# Mutating an antibody Fv against a response regulator receiver protein

The target is a response regulator receiver protein from Chitinophagaceae, possibly a single domain of it.

Target sequence: MENTKIRILALGYNPPIMAVVLRLINSHDNWNGEMASSLEEALFKLSNHSYDVVLLCAGVSSPDETILKQNISAVGPKTRLIRHFGGGSGLLESEIRRGLQQ

Starting Fv, with heavy chain (HC) and light chain (LC) each numbered sequentially: VH: EVQLVESGGDLVKPGGSLKLSCAASGFTFSSSTMSWVRQTPDKRLEWVATIFSGSGSTYYPDTVKGRFTISRDNAKNTLYLQMSSLKSEDTAMYYCTRHELRSGRNRGAFDYWGQGTSVTVSS VL: NIMMTQSPSSLAVSAGEKVTMNCKSSQSYLPNNRILNFLAWYQQKPGQSPKLLIYWVSTRESGVPDRFTGSGSGTDFTLTISSVQTEDLAVYYCHQLLGASSRTFGGGTKLEIK

Predicted starting complex, target first:
């Protein structure tokens, strides 16, 4: 619909960390975060939903990233793949904002 | 050893309800994505429901959406399928299946299947 | 709707012969092979549950003999058994686990040994 919220799919393999990441994303009124805890889940969600950002959290391997890039380029040409390197809410926010601009 | 043991299959009338269980052992259940797949009398296999481990997101094909609910109890290592508004087309052997979740290799496949529990929906 | 069509529906061969069976997707929800890495083959022997045979198109599951080979790309996939053994009597199913709104199995290929 005409929602202006940025849809963010966060992929990561550590559930406690992902709960924190998801909470931080959803603390922003203009962002809507969803999580995937496996590559399979991420690919399934990308096939069934539109996302503006796919956020790669710690632990996502280079082979997994390669598979995601291939699928993202075909599913949503506007969908951005952004690596989250850790840190607090400020770094997460700047990573996402920077990725959205380029 | 991975074990998946289904139970709760029964003979029910159309419109009825039934809850299936799948007891899991031999792996970290809470980290695994789980599904139900059924085999109809003509031997066709049909995916029925998936519950993802981390998010808990659930997904269904249109044929059962709104009538079936997959759920899990990680403390009991048990997967469930609540079925309602049952139709004769739901007659099948119901298998509990595991997706290998993450070990750096996502197979995208049902890597272990239980022995199944039989559901018959008949007047 | 994604459809997975298998052919032939059945075949009978002598032990030691080569067998090839085919699986084709309808293309509605597999547009560029990005999901093809999750094409799997299952073997179901009489009276048993299905067992994973091949995943990621061509990777054998642990314990699967070398005579089983998966291949293919795009919408067309094959399972080949290079020298059929009597214990290979089964129905073989292909399946695409990930993809659009529909996850479907092929209708199966029944392999009989003469």
């Amino acid at each position: 619909m005409e929602n202006t919220k940025i849809r963010i799919l966060a992929l990561g393999y550590n559930p406690p960390i992902m709960a924190v990441v998801l909470r931080l994303i959803n603390s922003h009124d203009n962002w809507n975060g969803e999580m995937a805890s496996s590559l399979e889940e991420a690919l399934f969600k990308l096939s069934n939903h539109s996302y503006d950002v796919v956020l790669l959290c710690a632990g996502v391997s280079s082979p997994d990233e390669t598979i995601l890039k291939q699928n993202i380029s075909a599913v949503g040409p506007k969908t951005r793949l952004i690596r989250h390197f850790g840190g607090g809410s400020g770094l997460l926010e700047s990573e996402i904002r920077r990725g959205l601009q380029q | 050893e991975v074990q998946l043991v289904e139970s709760g299959g029964d003979l029910v009338k159309p419109g009825g309800s039934l809850k299936l269980s799948c007891a899991a052992s031999g792996f970290t259940f809470s980290s695994s994505t789980m599904s139900w797949v059924r085999q109809t009398p003509d031997k066709r296999l049909e995916w029925v429901a998936t519950i993802f481990s981390g998010s808990g997101s659930t997904y269904y094909p249109d044929t059962v959406k709104g009538r079936f609910t997959i759920s899990r109890d990680n403390a009991k290592n048990t997967l469930y399928l609540q079925m309602s508004s049952l139709k004769s087309e739901d007659t099948a052997m119901y298998y509990c299946t595991r997706h290998e979740l993450r070990s750096g290799r996502n197979r995208g496949a049902f890597d272990y299947w239980g022995q199944g529990t039989s559901v018959t929906v008949s007047s | 709707n994604i459809m997975m069509t298998q052919s032939p529906s059945s075949l009978a061969v002598s032990a030691g012969e080569k067998v090839t069976m085919n699986c084709k997707s309808s293309q509605s929800y597999l547009p560029n092979n990005r999901i093809l890495n999750f094409l799997a083959w299952y073997q179901q022997k009489p009276g048993q549950s299905p067992k994973l045979l091949i995943y990621w198109v061509s990777t054998r599951e642990s314990g699967v003999p070398d005579r089983f080979t998966g291949s293919g790309s795009g919408t067309d996939f094959t399972l080949t058994i290079s020298s059929v053994q009597t214990e290979d009597l089964a129905v073989y199913y292909c399946h695409q686990l990930l993809g659009a709104s529909s996850r479907t199995f092929g209708g199966g290929t029944k392999l009989e040994i003469k």

All structures and binding effects here are model predictions, and experiments might show something different.

## HC G54A/S55I/N106F

The mutant HC G54A/S55I/N106F is predicted to bind more weakly than the starting design, which remains the working design. Before mutation, the backbone of HC Gly54 hydrogen-bonds to target Ser37, HC Ser55 hydrogen-bonds to target Glu41, and HC Asn106 lies against target Glu40. The mutant has no reliable pose. Replacing polar side chains with hydrophobic ones beside these glutamates may be costly, but no single mutation can be blamed.

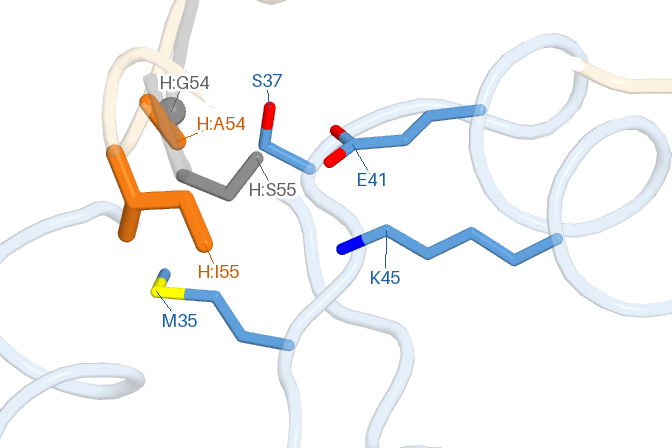
HC S55I and G54A, overlaid on the earlier pose near target Met35, Ser37, Glu41 and Lys45, with old side chains gray, new ones orange and target residues blue. Dashes in these pictures mark polar contacts in a single prediction; the description keeps to bonds found in a majority of the models.

## LC N37S

LC N37S leaves predicted binding essentially unchanged. Neither asparagine nor serine at this CDR-L1 position makes a lasting contact with the target. The neighboring LC Phe38 gains packing against target Glu40, to no evident benefit, and the mutation is not kept.

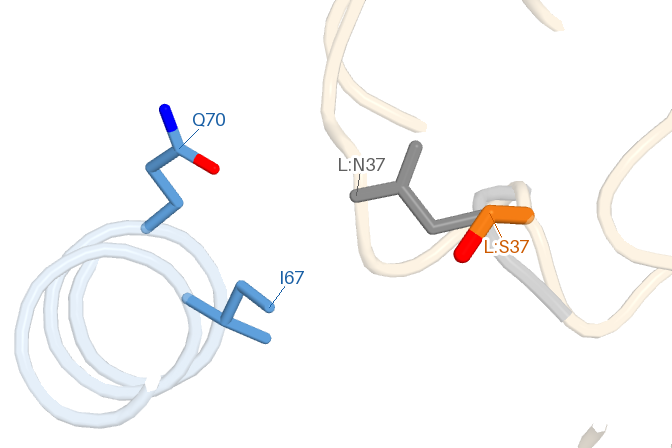
LC N37S, shown with target Ile67 and Gln70.

## HC F52Y

With HC F52Y, predicted binding is about the same. HC Phe52, in CDR-H2, rests against Glu40, Glu41 and Phe44 of a target helix. Tyrosine keeps the glutamate packing and hydrogen-bonds to Glu40, but loses Phe44. Meanwhile, HC His99 gives up its own hydrogen bond to Glu40, and LC Phe38 gains packing there. The gains and losses plausibly cancel, and HC Phe52 stays.

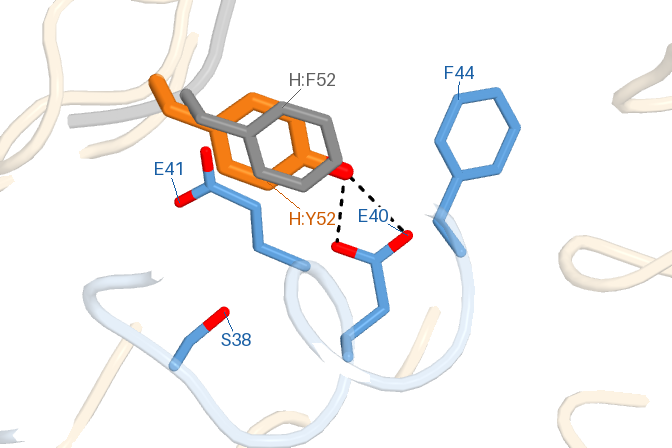
HC F52Y beside target Ser38, Glu40, Glu41 and Phe44.

## HC F52P

HC F52P is predicted to bind far more weakly and is discarded. The mutant cannot be placed on the target with confidence. Proline lacks the broad ring that spans target Glu40, Glu41 and Phe44, and it also restricts the backbone. Either effect could explain why it fails where tyrosine is tolerated.

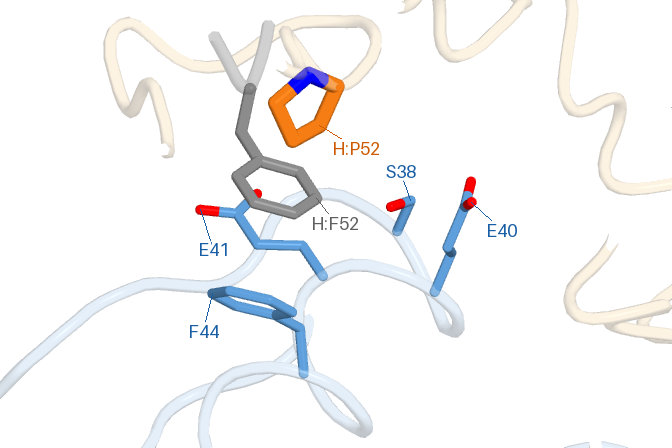
HC F52P with target Ser38, Glu40, Glu41 and Phe44.

## HC S55T/E100P and LC R34N

Combining HC S55T/E100P with LC R34N makes no appreciable difference to predicted binding. HC Thr55 preserves the serine's hydrogen bond to target Glu41, and adds packing against that residue and target Met35. HC position 100 has no stable contact before or after. LC Asn34 loses the arginine's glancing touch on target Ala74, while LC Pro31 picks up target Gln70. None of the mutations is carried forward.

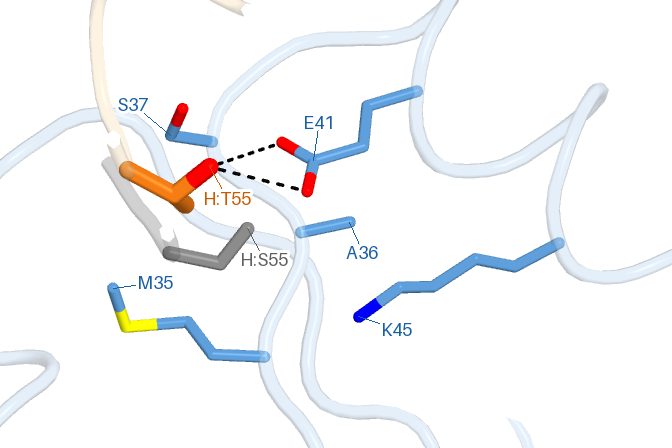
HC S55T among target Met35, Ala36, Ser37, Glu41 and Lys45.

## HC G104V and LC I35R/L98T

The mutant carrying HC G104V and LC I35R/L98T is predicted to bind more weakly, so the working design stands. HC Gly104 and LC Ile35 originally just graze target Asp64 and Asn71, respectively, whereas LC Leu98 in CDR-L3 packs against target Phe44. No dependable pose emerges for the mutant. Shorter, more polar threonine may cover Phe44 poorly, though the accompanying mutations could equally be responsible.

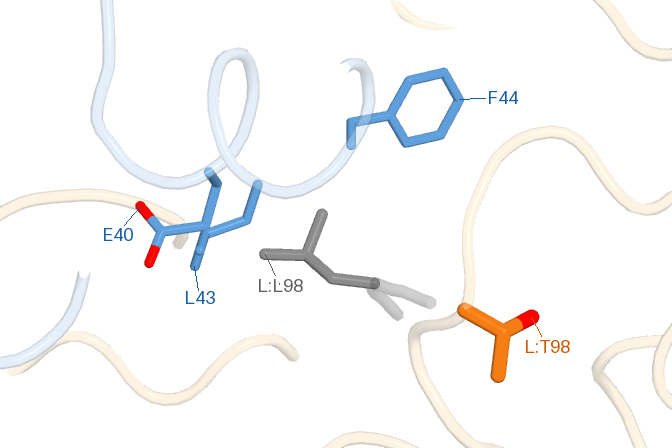
LC L98T near target Glu40, Leu43 and Phe44.

## HC Y59L

For HC Y59L, the prediction is weaker binding. HC Tyr59 in CDR-H2 lies against target Phe44, and with leucine the pose becomes uncertain. Leucine is hydrophobic but has no flat aromatic face, which suggests that greasiness alone is not enough here. The tyrosine is retained.

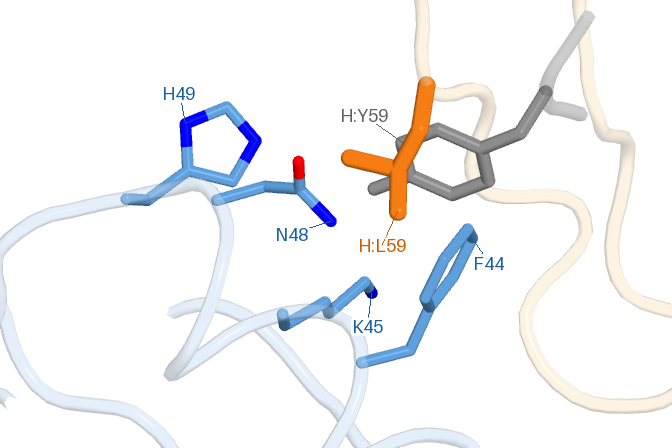
HC Y59L with target Phe44, Lys45, Asn48 and His49.

## LC L98R

LC L98R is predicted to bind more weakly and is dropped. The leucine's contact with target Phe44 gives way to a complex with no well-defined pose. Arginine can stack on aromatic rings, but its length and charge probably suit this nonpolar spot poorly. That reading also fits the earlier mutant with polar threonine here.

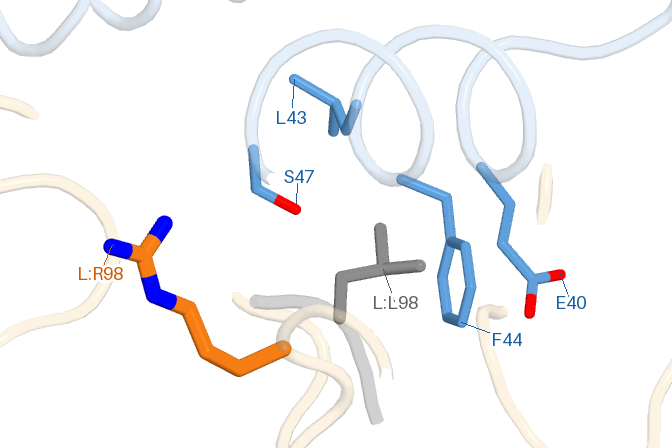
LC L98R beside target Glu40, Leu43, Phe44 and Ser47.

## HC G54Y

HC G54Y is predicted to bind more tightly and becomes the working design. The glycine in CDR-H2 offers only a backbone hydrogen bond to Ser37, in a target loop. Tyrosine trades that bond for packing against Ser37 and target Pro15. Aromatic rings sit well on proline, so the added surface is a likely source of the gain, although the pose also shifts. Glycine is evidently dispensable here, which cautions against blaming alanine for the first mutant's result.

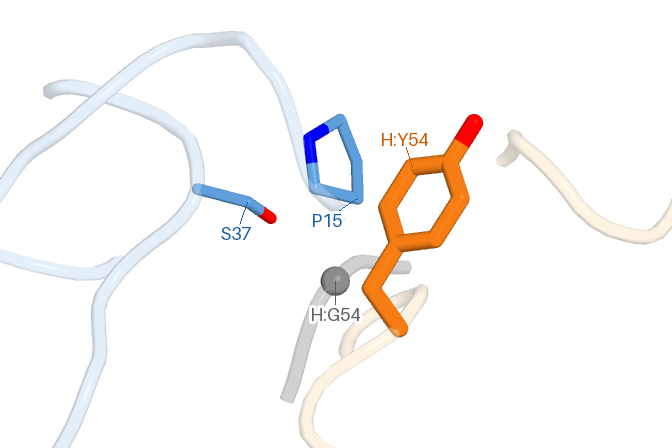
HC G54Y with target Pro15 and Ser37.

## HC F52R

HC F52R is predicted to bind far more weakly than the new working design and is not kept. In the shifted pose, HC Phe52 packs against target Glu41 and Phe44; with arginine, no trustworthy pose is found. A positive charge might seem a good match for the nearby glutamates. Taken with the tyrosine and proline results, however, this suggests that the position needs an aromatic ring more than a complementary charge.

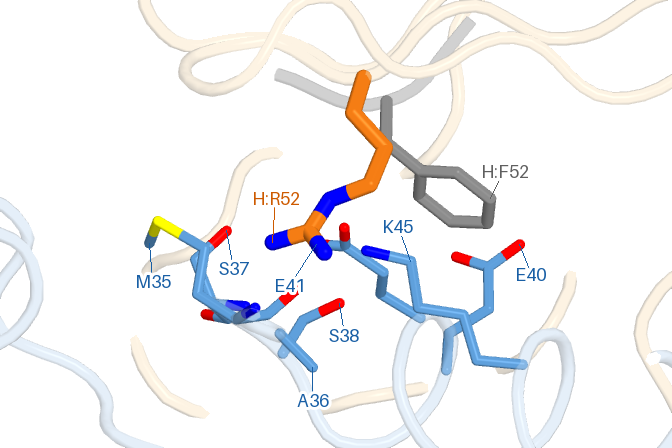
HC F52R, overlaid on the earlier pose near target Ser37, Ser38, Glu40, Glu41 and Lys45.

## HC T50I

With HC T50I, the Fv is predicted to bind more tightly, and the mutation joins HC G54Y in the working design. HC Thr50 in CDR-H2 makes no sustained contact, but isoleucine reaches target Phe44. It keeps threonine's branched shape while being larger and fully nonpolar, so it probably fills space beside the ring. Elsewhere, LC Ile35 gains packing against target Asn71, and LC Leu98 loses its contact with target Leu43.

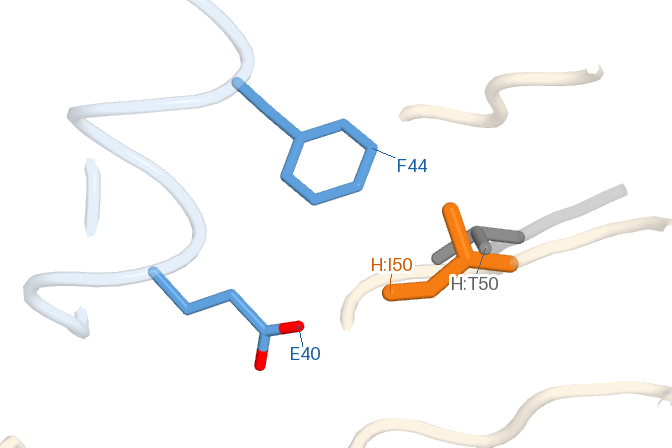
HC T50I near target Glu40 and Phe44.

## HC S53P/Y59F/L101S

The mutant HC S53P/Y59F/L101S is predicted to bind more tightly, and all its mutations enter the working design. HC Tyr59 by now packs against target Phe44 and Asn48 and hydrogen-bonds to target His49. Phenylalanine gives up that bond, keeps the packing and extends it to target Lys45. Unlike leucine, it preserves the ring, which seems to matter more than the hydroxyl.

HC Ser53 only brushes target Ser37, while proline brushes target Glu41 as well and may stiffen CDR-H2. HC position 101 has no steady contact as either leucine or serine. Because the mutations arrive together, the credit cannot be divided among them.

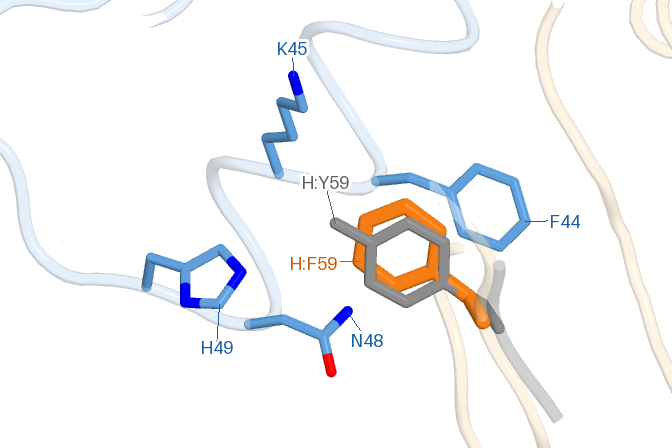
HC Y59F with target Phe44, Lys45, Asn48 and His49.

## HC S55T

On its own, HC S55T is predicted to bind about as tightly as the working design. Threonine again keeps the hydrogen bond to target Glu41 and adds packing against Glu41 and target Met35. HC Ser57 also gains a hydrogen bond to Glu41. These extra contacts bring no clear advantage, so the serine stays. Either small hydroxyl side chain appears to serve.

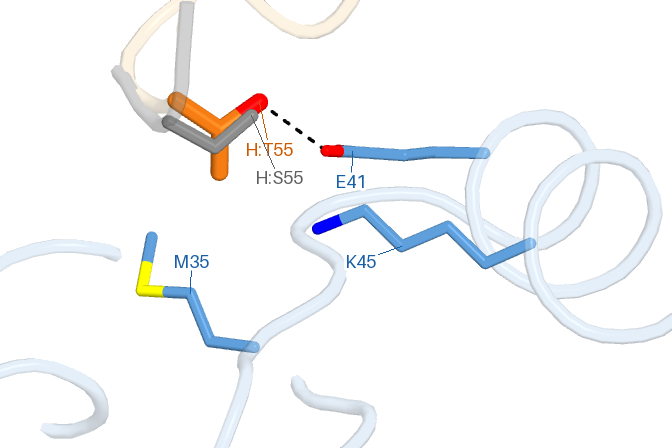
HC S55T beside target Met35, Glu41 and Lys45.

## HC S55T/R105E and LC A100P

Predicted binding holds level with HC S55T/R105E and LC A100P. HC Thr55 and Ser57 behave as in the preceding mutant. The charge reversal at HC position 105, in CDR-H3, involves no persistent target contact. LC Ala100 only skims target Phe44, whereas proline packs against both Phe44 and target Ser47. The contacts do not explain why this yields no gain, and the set is left out.

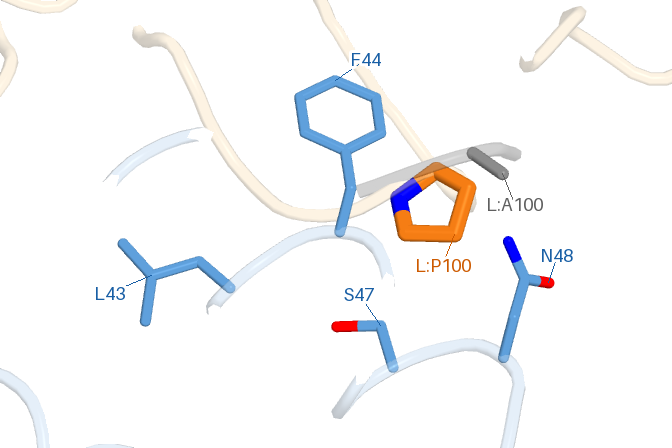
LC A100P with target Leu43, Phe44, Ser47 and Asn48.

## LC R34K

LC R34K has little effect on predicted binding and is not adopted. The CDR-L1 arginine has only a marginal contact with target Gln70, which lysine loses, while LC Tyr29 gains a hydrogen bond to target Asn71. An exchange of positive side chains at the rim of the interface seems to matter little.

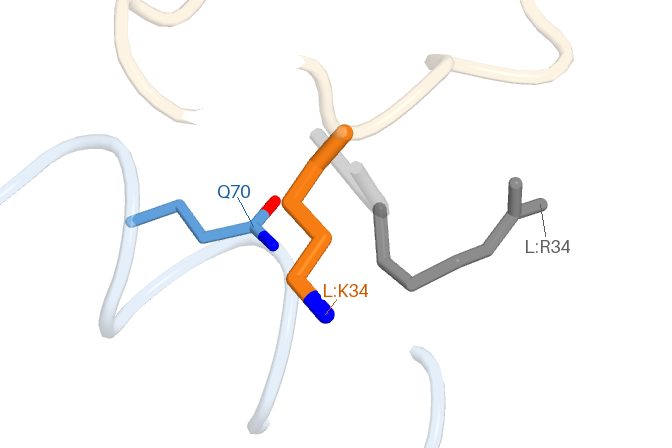
LC R34K near target Gln70.

## LC G99Y

The mutant LC G99Y is predicted to bind about as well as the working design, which is left as it is. The CDR-L3 glycine has no lasting contact; tyrosine packs against target Ser47, and the pose shifts. Replacing glycine with a ring is no general recipe, and a small polar serine may simply offer too little to pack against.

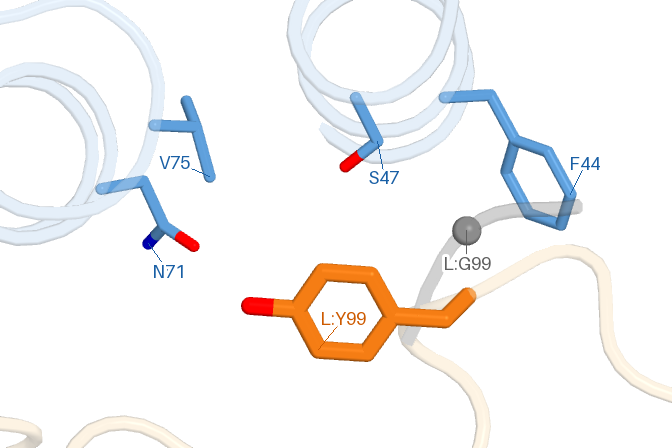
LC G99Y with target Phe44, Ser47, Asn71 and Val75.

## What the target wants from a binder

The best design carries HC T50I/S53P/G54Y/Y59F/L101S with an unchanged LC. It is predicted to bind far more tightly than the starting Fv, and its interface is modelled with confidence.

Final sequences: VH: EVQLVESGGDLVKPGGSLKLSCAASGFTFSSSTMSWVRQTPDKRLEWVAIIFPYSGSTFYPDTVKGRFTISRDNAKNTLYLQMSSLKSEDTAMYYCTRHESRSGRNRGAFDYWGQGTSVTVSS VL: NIMMTQSPSSLAVSAGEKVTMNCKSSQSYLPNNRILNFLAWYQQKPGQSPKLLIYWVSTRESGVPDRFTGSGSGTDFTLTISSVQTEDLAVYYCHQLLGASSRTFGGGTKLEIK

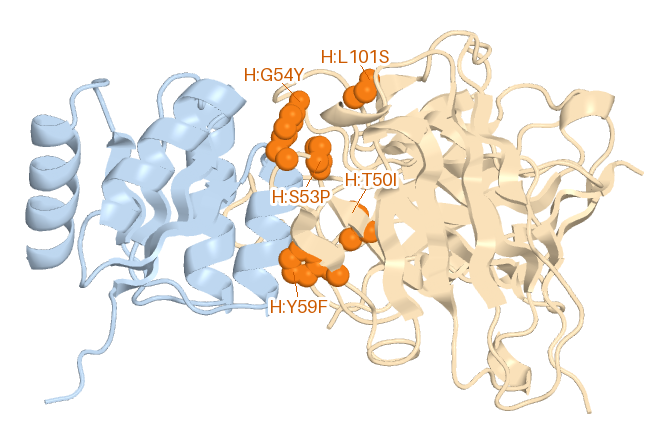
The whole final complex, with the target pale blue, the binder pale orange and side chains that differ from the start as orange spheres.

The predictions favor a nonpolar enclosure around target Phe44, supplied by HC Trp47 in the framework and HC Ile50, Phe52 and Phe59 in CDR-H2. Isoleucine does better than threonine at HC position 50, and HC positions 52 and 59 appear to need aromatic rings, with the hydroxyl optional. Tyrosine at HC position 54 is also favored, extending the interface to target Pro15 and Ser37.

The target's charged residues are met by hydrogen-bonding side chains: HC His99 for Glu40, HC Ser55 (or threonine) for Glu41, and HC Ser57 for Lys45. HC Ser103 bonds to the backbone of target Tyr13, and HC Asn106 rests on target Leu39. Hydrophobic LC residues complete the surface, with Ile35 on target Gln70, Leu36 on Ile67, Phe38 on Leu43 and Leu97 on Glu40, though none of these is mutated alone.

The predictions argue against proline or arginine at HC position 52, leucine at HC position 59 and arginine at LC position 98. They also give little reason to pursue extra contacts around target Met35 or Ser47, where added packing leaves computed binding about the same.